# Tuning a nanobody against a halobacterial output domain

The surface covered by this nanobody (VHH) combined a strand, a neighbouring helix and the loops beside them, with a hydrophobic patch between helix and strand and charged residues at its margins. It belonged to a halobacterial output domain-containing protein from Natrialbaceae, and the sequence used may represent just one domain.

Target sequence: MHPALATALDRIAARKGCAPTALPPLYEAVDPEALAAVLESNPDVTVRFEYAGYRVVLGPGPDEVGVIDSRG

Starting nanobody: QVQLVESGGGLVQAGGSLRLSCAASGFTTPIEVTYWYRQAPGKEREWVAAIDMGSGSTRYADSVKGRFTISRDNAKNTVYLQMNSLKPEDTAVYYCNVEVAGRGGFILSYWGQGTQVTVSA

Co-folded model of the target and the binder:
Amino acid sequence: MHPALATALDRIAARKGCAPTALPPLYEAVDPEALAAVLESNPDVTVRFEYAGYRVVLGPGPDEVGVIDSRG
Amino acid sequence: QVQLVESGGGLVQAGGSLRLSCAASGFTTPIEVTYWYRQAPGKEREWVAAIDMGSGSTRYADSVKGRFTISRDNAKNTVYLQMNSLKPEDTAVYYCNVEVAGRGGFILSYWGQGTQVTVSA
């Protein structure tokens, strides 16, 4: 799993007050392998998706992670 | 390689008009939304306009509504910003920004290099 994606999942689990294993199946929202491939092959790209009621924004680079409550 | 190239900026008197272009190349999947942003010296980059590349639906910031028009030419893979009734406060670097669907349920975002617009009093 790409480090930025792992960080995002940890933050979502913390916000929901649950273990990461209790989160909805990630593959129902995104293809994690395709996402990792894009982030690794293009250091300047930003990616965005919706998951578990949050907008997740990754990149550029493995340390750039945003998790935004999309209910608003 | 994906590229976004803005052009059409320049110096214009207040009340004048300019048309900016954002030419896209190298994209293997369709661009879904194109935005224009601008950034004046010492200020944060601000959203100006958006066009949904599928439906053609447009949205504008209040500060430009009625004066600016975003449009597209899908055959040329180019988006335009027609700027009328220009004011000195429209002086900024204008950037195009595109969103492209990834093949895995996510959105990719890319920026152009910017084009300078200067409106003299």

All structures and binding effects described here came from computer modelling, and none was measured. Residues are numbered sequentially along each chain, without an antibody numbering scheme.

The starting binder made its contacts through CDR3. Its Gly104, Ile107 and Ser109 formed backbone-to-backbone hydrogen bonds with target Asp31, Arg48 and Thr46, respectively, and its Glu99 formed a salt bridge with Arg48. Binder Phe106 lay against target Ala34, Leu35, Val38, Val47 and Phe49, while binder Leu108 met Val38 and Val45, and binder Tyr110 also rested on Val45. Each mutant was built on the current lead, the best design up to that point, and compared with it.

## 1. S109N

S109N, in CDR3, increased predicted affinity. Asparagine kept the backbone hydrogen bond that serine had made with target Thr46, and the new contacts appeared further along the binder: Tyr110 settled against target Asn42, while Trp111 (through its backbone) and Gln113 hydrogen-bonded to target Asp44. The substitution may have helped this stretch lie closer to the target's loop. This mutant became the current lead.

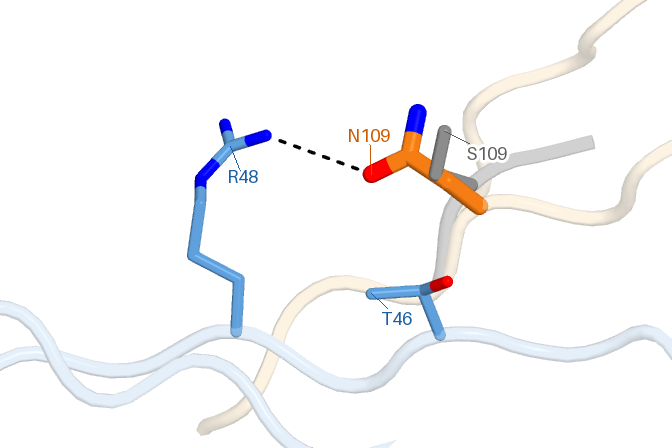
S109N beside target Thr46 and Arg48, with the old side chain in gray, the new one in orange and target residues in blue. Here and below, any dashes link polar atoms that lie close in one sampled model; a bond that most other predictions lack is treated as absent in the text.

## 2. L108A

The predicted effect of L108A was positive. Leucine had packed against target Val38, Val45 and Val47, whereas alanine only grazed those residues and Thr46. Binder Phe106 also lost a contact with target Val30, and binder Gln113 lost its bond to Asp44.

Lost contacts do not explain a gain, but one possibility is that leucine crowded the space between the target's helix and strand, and a methyl group fitted more comfortably. Ala108 was carried forward.

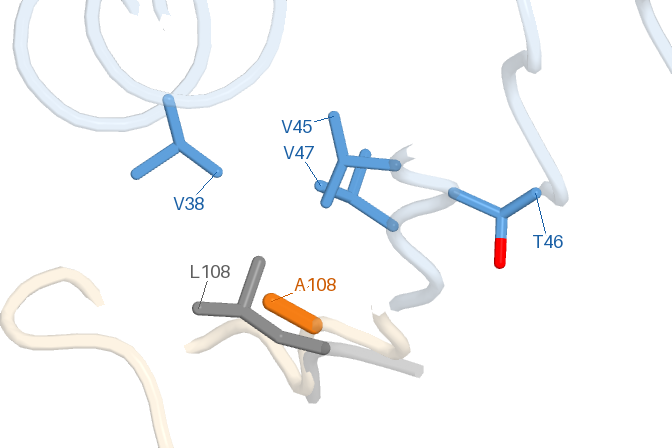
L108A with target Val38, Val45, Thr46 and Val47.

## 3. G104R

With G104R, predicted affinity decreased. Arginine retained the backbone hydrogen bond to target Asp31 but formed no salt bridge with it, despite the complementary charge. Glycine can adopt backbone angles that are costly for other residues, so this part of CDR3 may have needed that freedom. The lead kept Gly104.

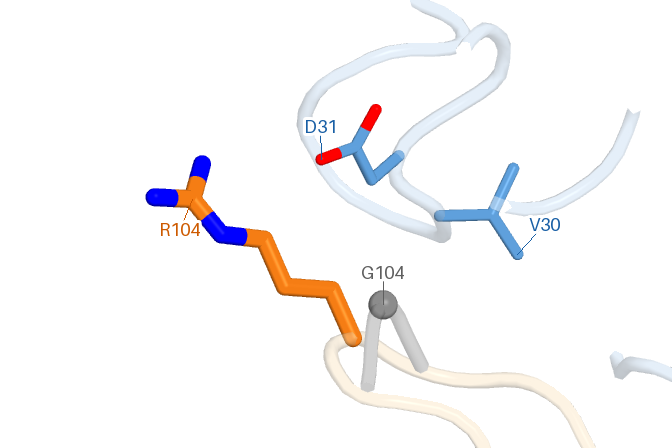
G104R near target Val30 and Asp31.

## 4. F106M

F106M caused a large decrease in predicted affinity. The phenyl ring had reached five residues across the target's helix and strand. Methionine held on to Leu35 and Val47 and picked up Val30, but gave up Ala34, Val38 and Phe49. The bond from binder Gly104 to target Asp31 disappeared too. A thin, flexible chain was probably a poor replacement for a broad ring on this patch, and the substitution was dropped.

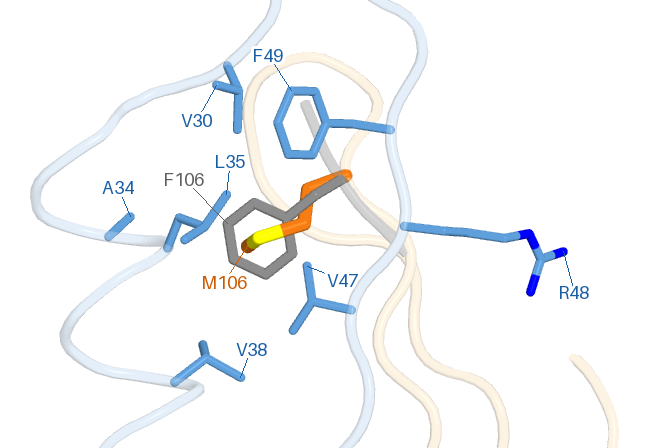
F106M among target Val30, Ala34, Leu35, Val38, Val47 and Phe49.

## 5. Y110M

Y110M had a strongly negative predicted effect. Tyrosine had lain against both Asn42 and Val45 of the target, while methionine reached only Asn42. Next door, binder Trp111 stopped packing against target Asp44. The flat aromatic side chain seemed better suited to covering the valine and supporting this end of the interface, so Tyr110 stayed.

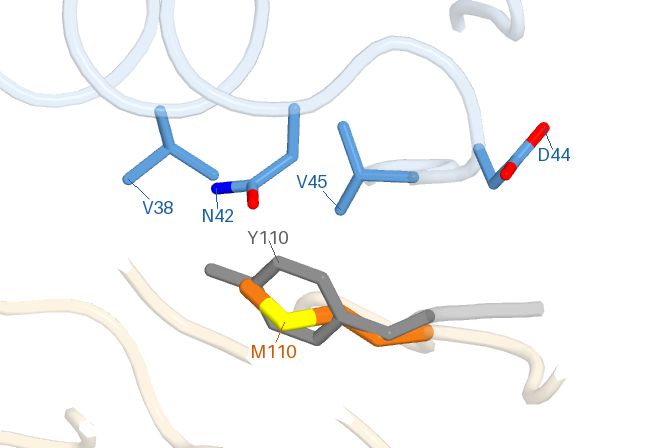
Y110M with target Val38, Asn42, Asp44 and Val45.

## 6. T29G and E99D

Together, T29G in CDR1 and E99D in CDR3 raised predicted affinity. Binder position 29 had no stable target contact before or after, and Asp99 preserved the salt bridge to target Arg48 with a side chain one carbon shorter. Binder Arg103 gained a salt bridge to target Asp31, while binder Asn109 lost a hydrogen bond to Arg48 and Trp111 lost its packing on Asp44.

This comparison alone could not divide the credit between the substitutions. Both entered the current lead.

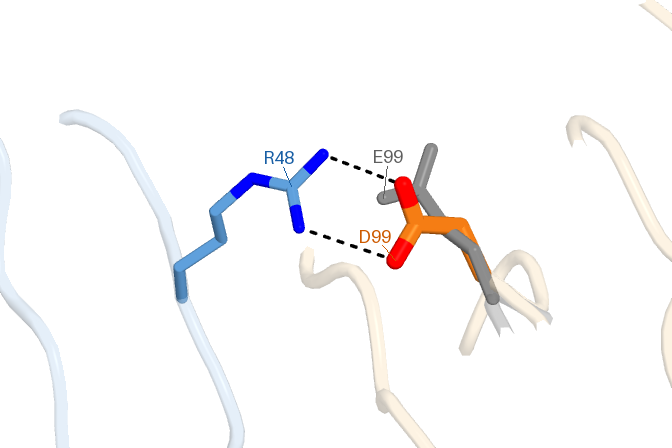
E99D opposite target Arg48.

## 7. P30R and D52N

Pairing P30R in CDR1 with D52N in CDR2 left predicted affinity essentially unchanged. Neither binder position touched the target consistently in either version. The salt bridge from binder Arg103 to target Asp31 vanished without an evident net cost, suggesting that it contributed little. The pair was not adopted.

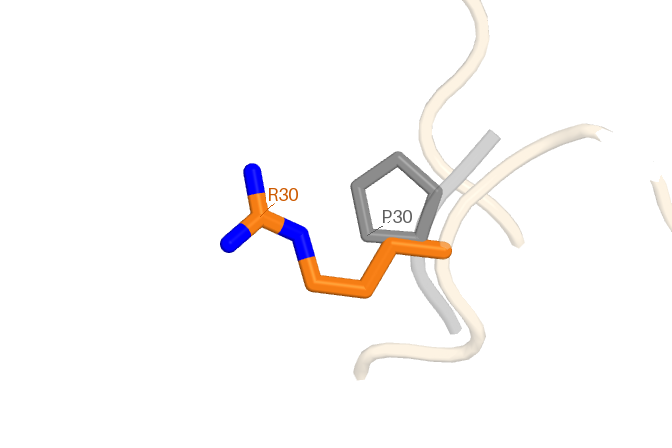
P30R, with no target residue close enough to be drawn.

## 8. D99E and I107N

Predicted affinity fell sharply with D99E and I107N. Glu99 still formed the salt bridge to target Arg48, and Asn107, like isoleucine, both packed against that arginine and bonded to its backbone. Only the bridge between binder Arg103 and target Asp31 was lost.

The contacts offered little explanation for so large a drop. Isoleucine favors strand geometry and could suit the aliphatic part of an arginine better than asparagine does, but the two substitutions were confounded here. Neither was kept.

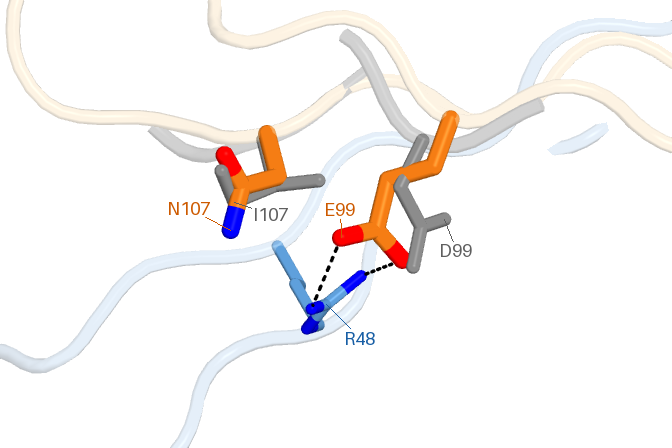
I107N and D99E around target Arg48.

## 9. A108T

For A108T, the predicted effect was strongly negative. Alanine's light touch on target Val38, Val45, Thr46 and Val47 gave way to threonine packing on Val45. Binder Tyr110 lost its contact with target Asn42, and the Arg103 bridge to target Asp31 broke. As with leucine, extra bulk may have been the problem, here compounded by a hydroxyl among valines. Ala108 remained.

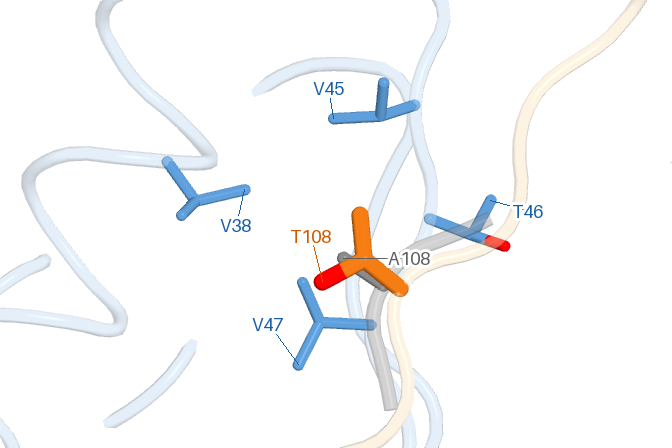
A108T facing target Val38, Val45, Thr46 and Val47.

## 10. D99E

D99E on its own decreased predicted affinity. Both acids paired with target Arg48. With glutamate, binder Asn109 regained its hydrogen bond to that arginine, while binder Arg103 lost its bridge to target Asp31.

This reversal isolated position 99 and supported a contribution from aspartate in mutant 6, perhaps because the shorter chain made the same ion pair with less flexibility to lose. The drop was also smaller than in mutant 8, implying that I107N had added a penalty there. The lead retained Asp99.

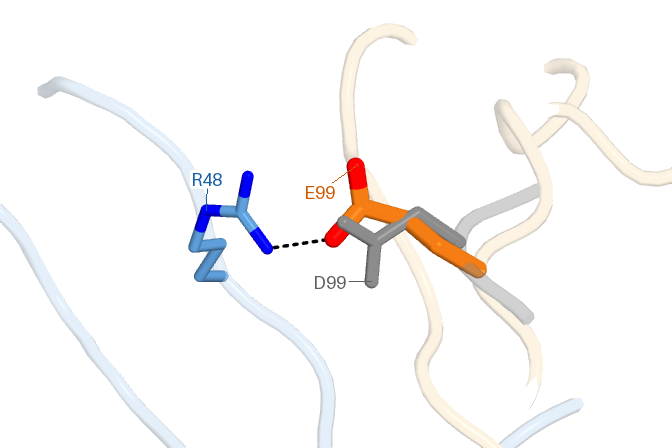
D99E next to target Arg48.

## 11. F106L

F106L lowered predicted affinity by a wide margin. Leucine contacted target Val30, Leu35 and Val47, just as methionine had, and likewise missed Ala34, Val38 and Phe49. Two aliphatic replacements had now left the same residues uncovered, suggesting that hydrophobicity alone was insufficient without the ring's shape and reach. Phe106 stayed in place.

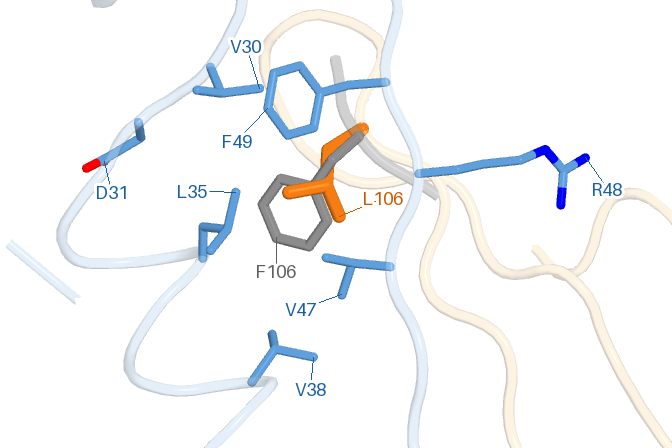
F106L with target Val30, Leu35, Val38, Val47 and Phe49.

## 12. D99K and F106K

The combination of D99K and F106K produced a steep loss of predicted affinity. The binder moved to a different pose, in which Lys99 lay against target Ile68 instead of pairing with Arg48, and Lys106 had no lasting target contact. In the original pose, one lysine would have faced a like charge and the other a hydrophobic patch. Either could have driven the move, and both were discarded.

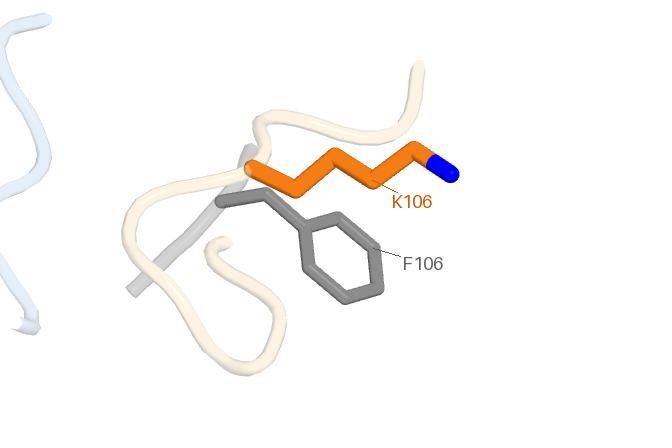
F106K, with the old binder laid onto the new pose and no target residue near enough to be drawn.

## 13. P30R and V33E

P30R with V33E, both in CDR1, increased predicted affinity. Neither binder position had a steady target contact before or after, and the only contact change was the loss of the bridge from binder Arg103 to target Asp31.

The contacts did not account for the gain, which may have involved loop conformation or longer-range electrostatics. P30R had made no net difference alongside D52N, hinting at a role for V33E, but neither was tested alone. This double mutant became the current lead.

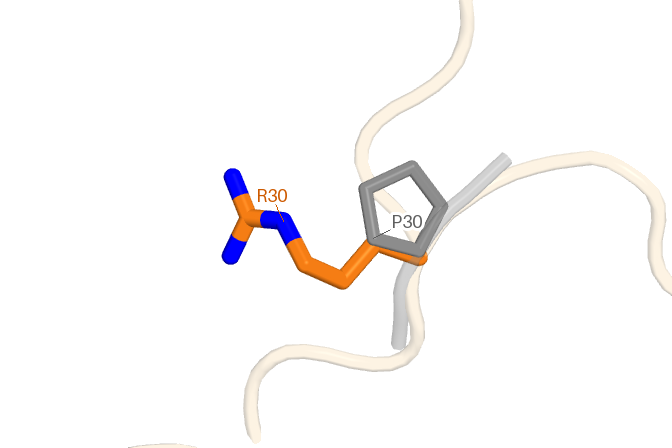
P30R, which has no target residue within drawing range.

## 14. F106D and I107L

F106D together with I107L had a very negative predicted effect. Binder Phe106 had covered the hydrophobic patch and Ile107 had engaged target Arg48, but this mutant could not be placed reliably, so its contacts were unknown. Burying a carboxylate among nonpolar residues would be costly, making F106D a plausible cause, although I107L could not be judged separately. The lead was unchanged.

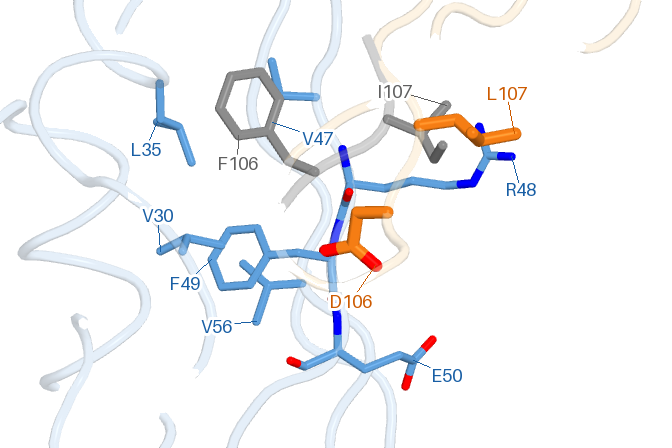
F106D and I107L laid onto the earlier design's pose, near target Val30, Leu35, Val47, Arg48 and Phe49.

## 15. G105A and F106W

Predicted affinity decreased greatly with G105A and F106W. Gly105 had brushed target Ala29, Val30 and Phe49, and alanine made similarly faint contact with Ala29, Arg48 and Phe49. Tryptophan kept all five of phenylalanine's partners and added target Val30, but binder Gly104 lost its backbone bond to target Asp31.

The larger ring, the added methyl or both may have distorted the loop, offsetting the broader coverage. Neither substitution was carried forward.

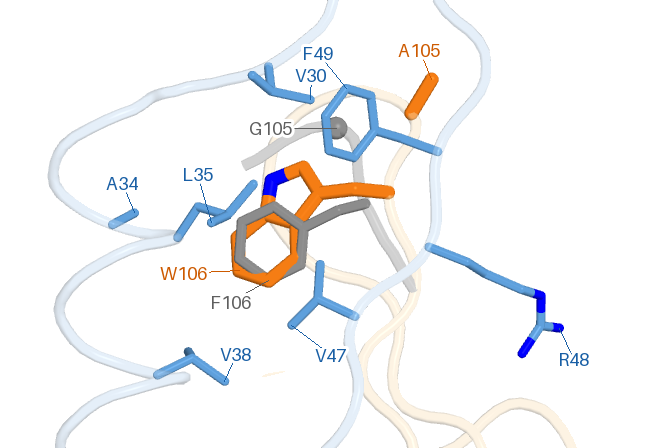
F106W and G105A against target Val30, Ala34, Leu35, Val38, Val47 and Phe49.

## 16. A108T

Tried on the lead that now carried Arg30 and Glu33, A108T again reduced predicted affinity, though less severely than before. Threonine packed against target Val38, Val45 and Val47, which alanine had only skimmed. Both leucine and threonine had thus made fuller contact than alanine yet fared worse, consistent with limited room at this position. Alanine was retained.

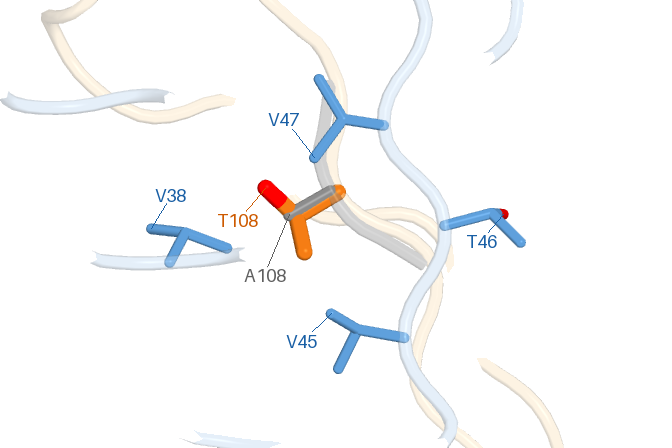
A108T alongside target Val38, Val45, Thr46 and Val47.

## The final design

The best design was mutant 13, carrying T29G, P30R, V33E, E99D, L108A and S109N. Its predicted affinity was far higher than that of the starting nanobody, and its interface was modelled with confidence.

Final nanobody: QVQLVESGGGLVQAGGSLRLSCAASGFTGRIEETYWYRQAPGKEREWVAAIDMGSGSTRYADSVKGRFTISRDNAKNTVYLQMNSLKPEDTAVYYCNVDVAGRGGFIANYWGQGTQVTVSA

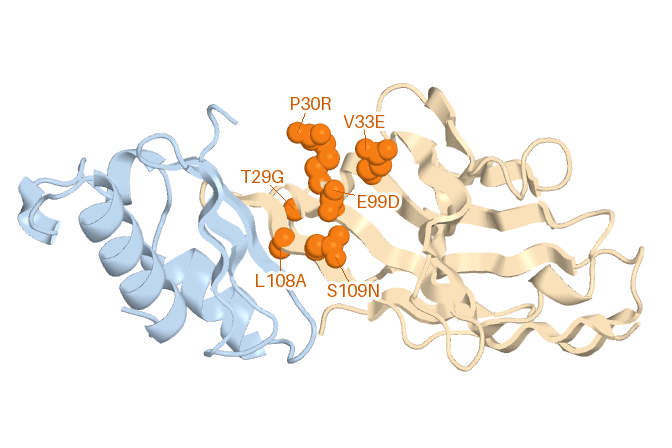
The final complex, with the target in pale blue, the binder in pale orange and side chains that differ from the start as orange spheres.

## What this target wants from a binder

The predictions favored a CDR3 that bonded backbone to backbone with target Arg48 and Thr46 through binder positions 107 and 109, and with target Asp31 through Gly104. On that framework, they favored phenylalanine at 106 to span target Ala34, Leu35, Val38, Val47 and Phe49, tyrosine at 110 to cover Val45, and a short acid at 99 to pair with Arg48. Isoleucine suited 107, a small alanine suited 108, and asparagine outperformed serine at 109. The CDR1 substitutions accompanied predicted gains without stable contacts, so their individual roles remained uncertain.

The predictions argued against methionine in place of either Phe106 or Tyr110, leucine at 106, larger side chains at 108 and arginine at 104. Charges at 106, lysine at 99, asparagine at 107 and the Ala105–Trp106 pair also looked best avoided, although these appeared only in double mutants.